The starting design was a helical minibinder of 91 residues, set against a phosphoribosyltransferase domain-containing protein from Chloroflexota.

Target sequence: MRSWAFFNGPLRKALHRLKYSRDLALGEVLARPLYEMLHQLNWPIDLVTSVPMGVARRAERGYNQATLLAFPLSLASGMTFRSQALIKARDTRSQVGLNLTQRRENVSDAFLARSEIVNNKCILVVDDVTTSGATIEACAEALIKAGACQVFGLTLARAAINQV

Starting binder: SVIDIFKKLIPLERKPFIKFMKKNLKKKDYKESKKLIKKAKKDPSDKNYEKLLVQFLKVSAKYSNFRNFFAQQLLDNLGDEGQEAYKELFL

Co-folded model of the target and the binder:
Amino acid sequence: MRSWAFFNGPLRKALHRLKYSRDLALGEVLARPLYEMLHQLNWPIDLVTSVPMGVARRAERGYNQATLLAFPLSLASGMTFRSQALIKARDTRSQVGLNLTQRRENVSDAFLARSEIVNNKCILVVDDVTTSGATIEACAEALIKAGACQVFGLTLARAAINQV
Amino acid sequence: SVIDIFKKLIPLERKPFIKFMKKNLKKKDYKESKKLIKKAKKDPSDKNYEKLLVQFLKVSAKYSNFRNFFAQQLLDNLGDEGQEAYKELFL
């Protein structure tokens, strides 16, 4: 178990540069206000997951900002994290320019949950930015269908939506 | 250990790493990273995987999108071991 670390020369230097790079790990910094909110809410959470990104966006960007926020939050809160609890089953069109009703219709049935992960558990779903809450509602629907007891949502920010 | 976890990750995700690096890194960094990936595939010793990990950490310090991609691959793969490697490398 001594790991090792690895305080050998080249690996040790590389780890030091990574931890002190000028690009802050925004997920770790931004998780702090969410942790304080979550602590006050006192929700009975068994498992943390993130809103999954669609296949096309994930291929283009390569990572999901919601995951990189949710995992540091789970560590600060002492909670289990499972990124694979939800998957996006259907691509959705961009929510830009959609009204509230159109956004809810756009995300309906877009998500599936894995019962073997979520059955009989209270789930926290984390997203970085939301507009109407429709995505978190769709995630919650999938989780409940898969046997989750309760579903809670938490977001860093809410963007304005256009009312038409 | 982190090396043992990294030795499990790279064979699973070699092609996605190469594809991401080709798209997102400058030519010099991409060529060096690909060279070390191929070397570790041909000779999967701890020494070669240490060199590759050092390169991945150097690239992660230089390109925040690669750091995020690497972190995501750890969290998506290898269950609790991937989460432990994330903690060791990024926290």

Binder helix 3 lay along target L11, A14 and L15. Helix 4 covered the target's G62–N64 loop and nearby T67 and L68, while helix 5 reached target L18, F71 and L75. Salt bridges joined binder R67, D76 and D80 to target E28, R58 and R82, respectively.

All structures and outcomes here were computed, and none was tested experimentally. Each trial made substitutions in the binder and was compared with the parent, the best design up to then.

## Trial 1

F to S at position 69, with Q to L at position 72, sharply decreased predicted affinity. In the parent, F69 rested against target G62, while Q72 touched target R58, Y63 and T67 and hydrogen-bonded to the N64 backbone. The variant had no reliable placement, and neither substitution could be blamed alone.

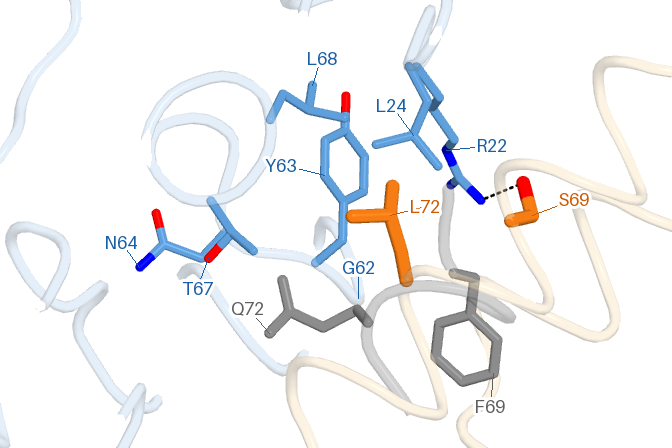
Positions 69 and 72 near target G62, Y63 and N64, with old side chains (F, Q) gray, new ones (S, L) orange and target residues blue. In every panel, a dashed line is a polar contact in that particular model; some don't hold up in repeat predictions, and the text doesn't count them.

## Trial 2

Q to V at position 72 underperformed in silico. No trustworthy binding arrangement emerged. Valine could not reproduce glutamine's hydrogen bond to the target backbone, a possible cost beside this loop.

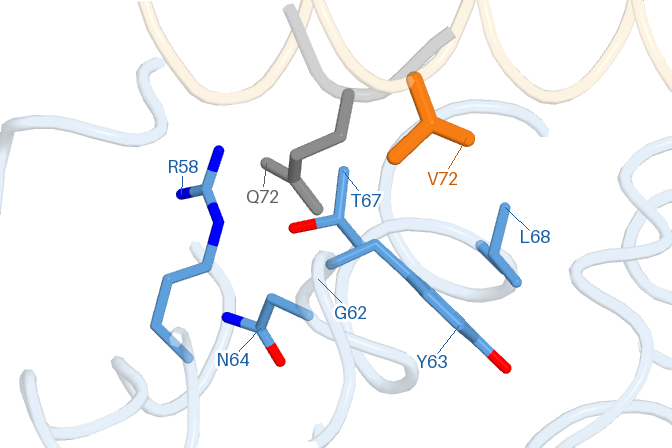
Q to V at position 72, near target Y63, N64 and T67.

## Trial 3

The predicted effect of S to N at position 60, with F to M at position 69, was negative. S60 had only grazed target L18, whereas F69 had covered target G62. Losing that flat ring may have mattered, but the paired changes and uncertain placement left this open.

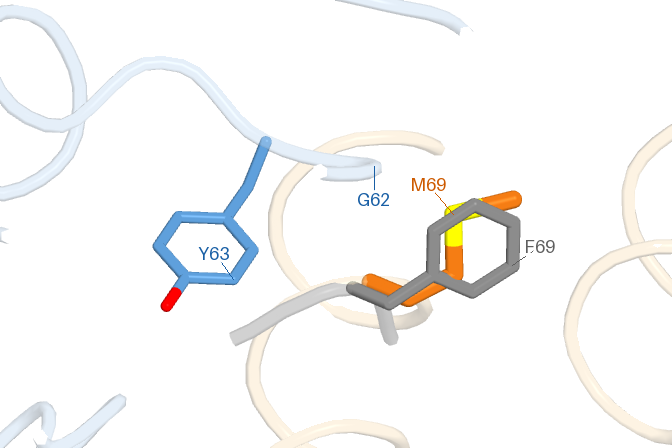
F to M at position 69, beside target G62 and Y63.

## Trial 4

F to W at position 69 and K to F at position 87 were together predicted to destabilize the complex severely. Larger aromatic groups replaced the side chains touching target G62 and L75. Crowding was possible, but there was no dependable structure to show it.

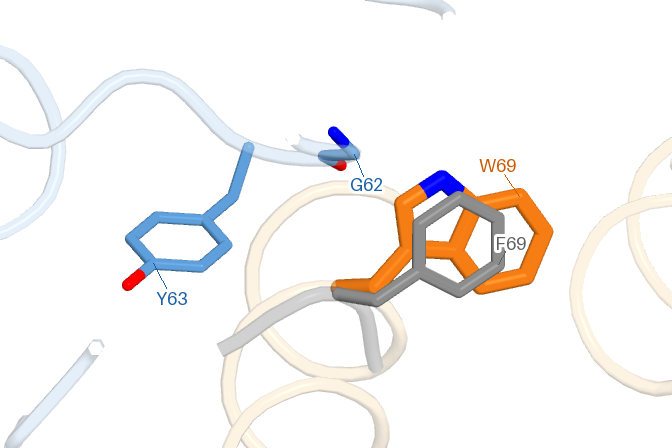
F to W at position 69, beside target G62 and Y63.

## Trial 5

With Q to M at position 72, predicted affinity fell steeply. The binder's placement was again uncertain. Methionine offered glutamine's reach without its amide, suggesting that length alone did not satisfy the site around target N64.

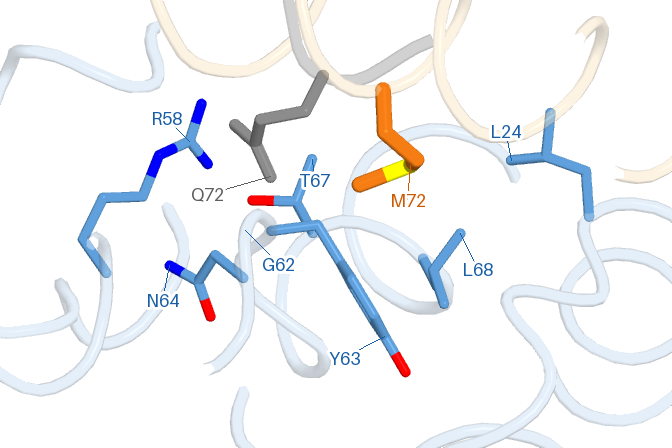
Q to M at position 72, near target Y63, N64 and T67.

## Trial 6

Q to T at position 72 outperformed the parent in silico and was carried forward. Threonine nestled against target Y63, T67 and L68, giving up glutamine's bond to the N64 backbone. Binder N68 gained a hydrogen bond to target Y63 and binder A61 met target L18, although the salt bridge from binder D76 disappeared. Because similarly shaped valine had fared worse, the hydroxyl probably mattered, even without a bond of its own to the target here.

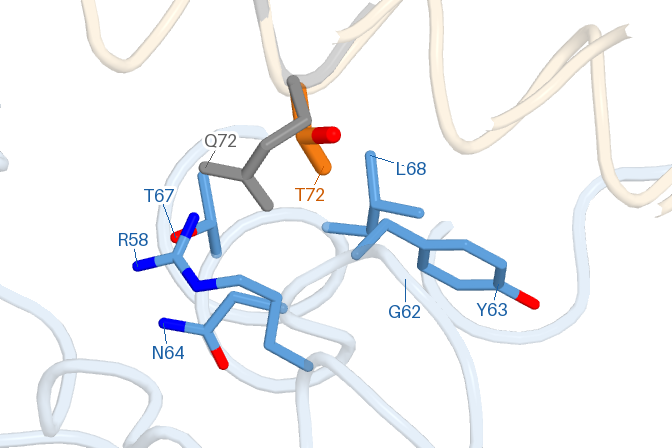
Q to T at position 72, near target Y63, T67 and L68.

## Trial 7

L to F at position 91 decreased predicted affinity. Leucine had brushed target K19, E28 and L75, and the ring brushed only the first two. The backbone of binder E88 also lost its hydrogen bond to target K19, so the added bulk may have unsettled the binder's tail.

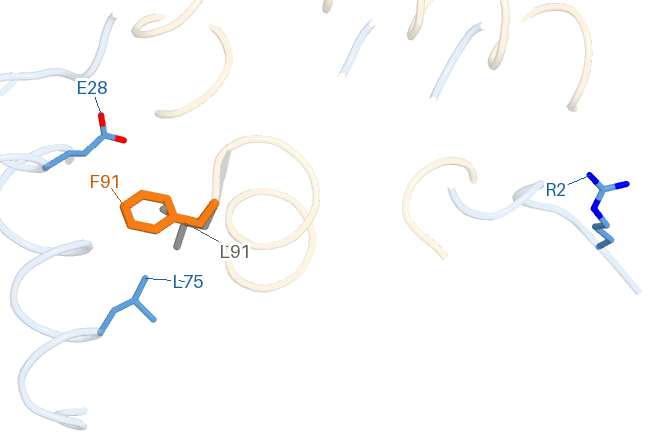
L to F at position 91, near target E28 and L75.

## Trial 8

K to D at position 58 left predicted affinity essentially unchanged, and the parent was retained. Lysine had scarcely reached target A14 and R17, whereas aspartate formed a salt bridge with R17. Binder R67 gained a hydrogen bond to the target D23 backbone, but binder L89 left target L15, perhaps offsetting the gains.

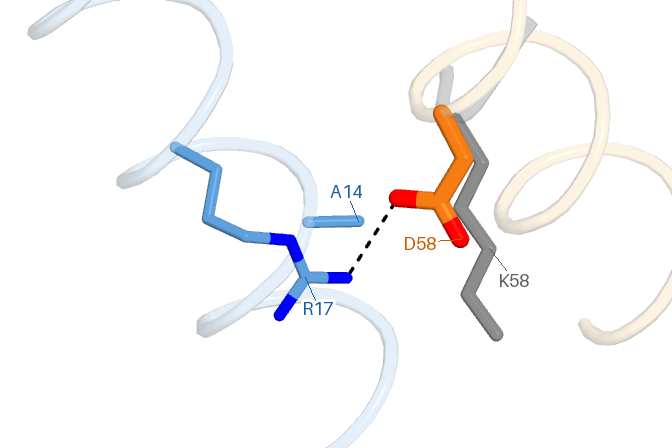
K to D at position 58, near target A14 and R17.

## Trial 9

A to I at position 61, with D to E at position 76, was predicted to stabilize the complex, and both were kept. Aspartate had hydrogen-bonded to target T67. The longer glutamate preserved that bond and added a salt bridge to target R58, a hydrogen bond to N64 and a backbone bond to Q84. Binder T72 also bonded to the target N64 backbone. Isoleucine lost alanine's contact with target L18, making glutamate's reach the likelier explanation, though it was never tested alone.

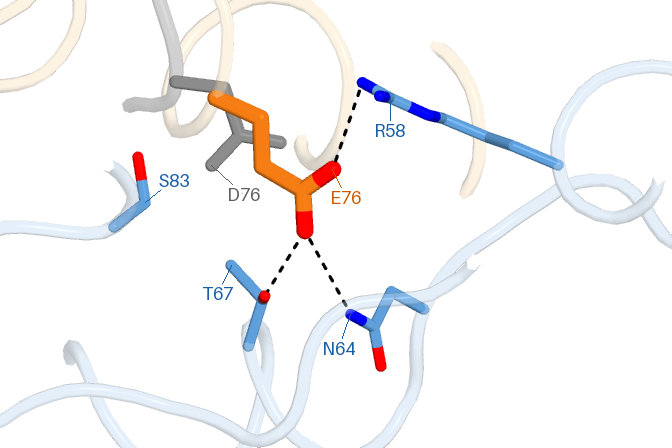
D to E at position 76, near target R58, N64 and T67.

## Trial 10

Y to I at position 86 had a negative predicted effect. Both side chains touched target F71, but binder T72 and E76 lost their hydrogen bonds to target N64, while other helix 4 contacts formed. Tyrosine's ring may have supported the overall fit better than a short, branched side chain.

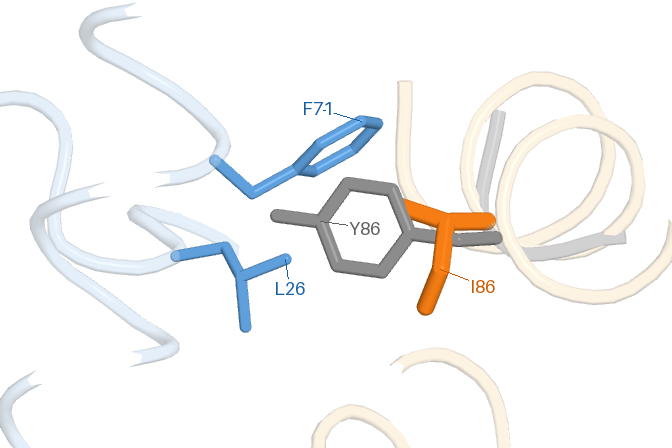
Y to I at position 86, near target L26 and F71, with the old binder overlaid on the new pose.

## Trial 11

Combining S to Q at position 64, R to M at 67, N to Y at 68 and L to F at 91 greatly decreased predicted affinity. Position 64 still skimmed target D23, position 67 moved from target L24 to R22, and position 68 stayed against target Y63 and L68. F91 pressed more closely on target E28 and L75. These contacts did not explain so large a drop.

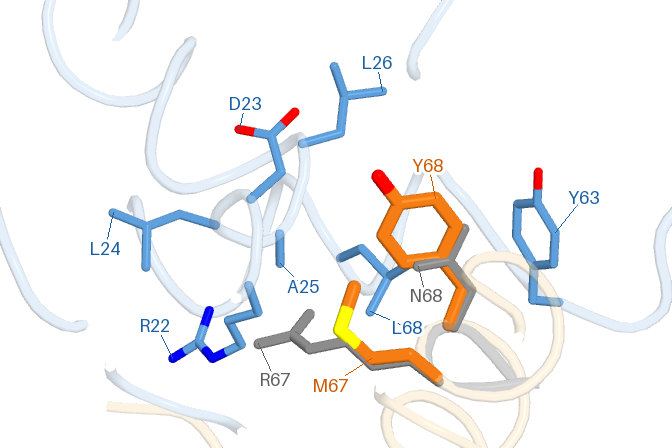
R to M at position 67 and N to Y at 68, near target R22, L24 and Y63, with the old binder superimposed.

## Trial 12

K to R at position 23, N to V at 68, A to L at 71 and T to W at 72 together underperformed badly in silico. No credible placement was found. Three of the substitutions put nonpolar bulk near target Y63 and L68, and tryptophan could not preserve threonine's bond to the target N64 backbone. Their separate effects remained unknown.

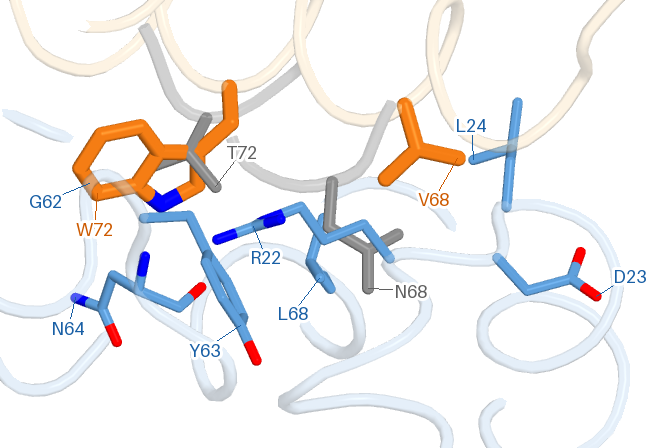
N to V at position 68 and T to W at 72, near target Y63, N64 and L68.

## Trial 13

The predicted effect was strongly negative for K to T at position 19, K to E at 23, R to V at 67 and Y to R at 86. The original residues had met target A59 (lightly), E60, L24 and F71, respectively. All four substitutions altered charge, possibly upsetting electrostatic complementarity, but the modelled complex was too uncertain to tell.

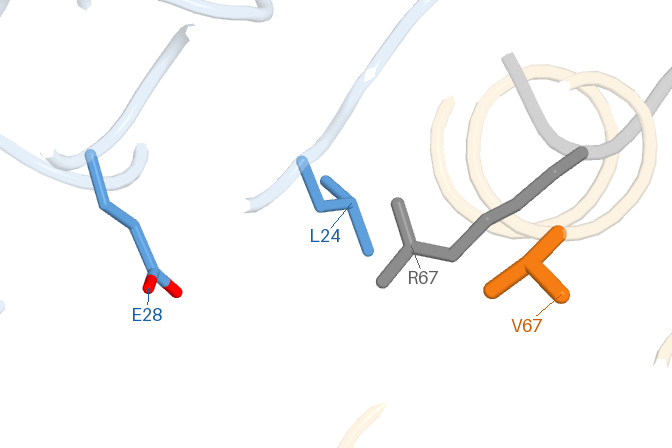
R to V at position 67, near target L24 and E28.

## Trial 14

Predicted affinity increased with K to R at position 23, K to D at 58, V to A at 59 and L to I at 89, and all four entered the parent. Position 23 switched its hydrogen bond from the target E60 backbone to that of A59. D58 paired with target R17 and I89 reached target L15, where their predecessors had no lasting contact. Position 59 stayed off the interface. Binder I3 and V54 gained nonpolar contacts, while binder T72 let go of target N64. Since D58 alone had been neutral earlier, its salt bridge was probably not the whole explanation.

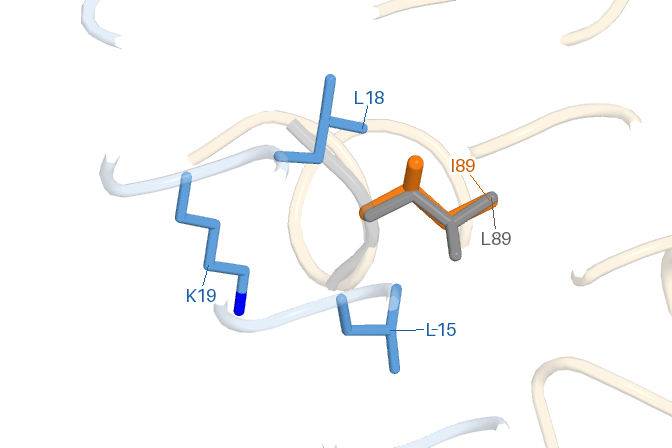
L to I at position 89, near target L15, L18 and K19, with the old binder superimposed.

## Trial 15

S to M at position 1, with N to M at position 68, was predicted to destabilize the complex greatly. Position 1 had no steady target contact before or after. M68 still lay against target Y63 and L68 but lacked asparagine's hydrogen bond to Y63, and binder R67 lost its bond to the target D23 backbone. Position 68 was therefore the likelier cause.

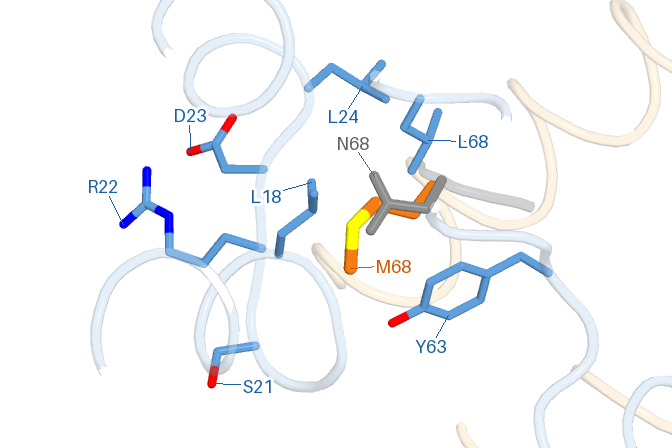
N to M at position 68, near target D23, Y63 and L68.

## Trial 16

R to Y at position 67 underperformed in silico. Arginine had formed a salt bridge with target E28 and a hydrogen bond to the D23 backbone. Tyrosine instead leaned on target L18 and A25, and binder N68 lost its bond to target Y63. Nonpolar contact apparently could not replace these polar links.

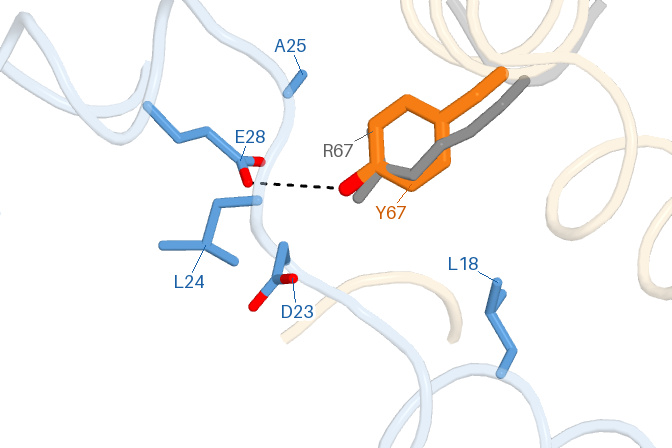
R to Y at position 67, near target L18, D23, A25 and E28.

## Trial 17

E to D at position 50, L to M at 57, F to L at 69 and L to F at 91 lowered predicted affinity sharply. The binder shifted: position 50 left target L11, position 57 left target A14 and L15, and L69 only skimmed target G62 and Y63. F91 settled against target L75, but binder I3, L53 and V54 lost contacts around target P10 and L11. Individually modest changes seemed to have jointly loosened the helix 3 surface.

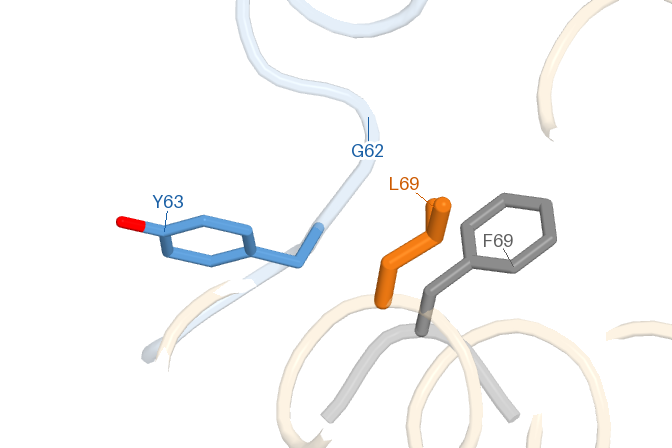
F to L at position 69, beside target G62 and Y63.

## The final design

The best design came from trial 14. It carried R23, D58, A59, I61, T72, E76 and I89, far outperformed the start in silico, and had a confidently predicted interface.

Final binder: SVIDIFKKLIPLERKPFIKFMKRNLKKKDYKESKKLIKKAKKDPSDKNYEKLLVQFLDASIKYSNFRNFFATQLLENLGDEGQEAYKEIFL

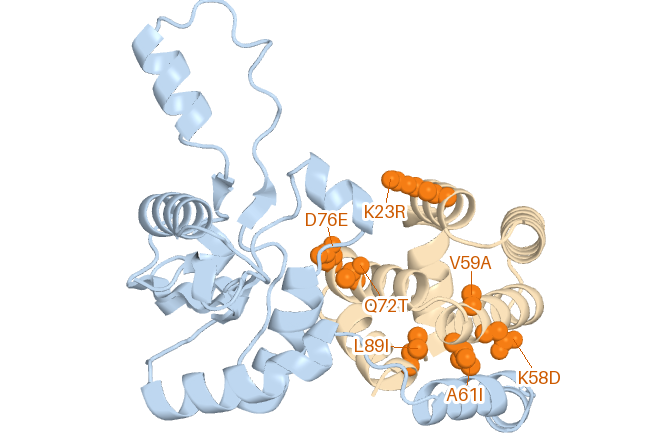
The final complex, with the target pale blue, the binder pale orange and side chains differing from the start as orange spheres.

The predictions favored broad nonpolar coverage of the target's P10–L18 stretch, supplied by binder I3, L53, V54, L57, I61, I89 and F90. Binder L75, Q83, Y86 and K87 surrounded target F71, with tyrosine preferred to isoleucine at position 86.

Beside the target's G62–N64 loop, they favored compact, polar threonine at binder position 72. Every variant replacing binder N68 or F69 fared worse, although always alongside other substitutions. Among the polar contacts, arginine at binder position 67 suited target D23 and E28, and glutamate at 76 bonded to target T67. Binder D58 and D80 paired with target R17 and R82, though D58 alone brought no predicted gain.

The predictions argued against nonpolar replacements at binder positions 67, 68 and 72, phenylalanine at 91, and combinations that pulled helix 3 away from the target.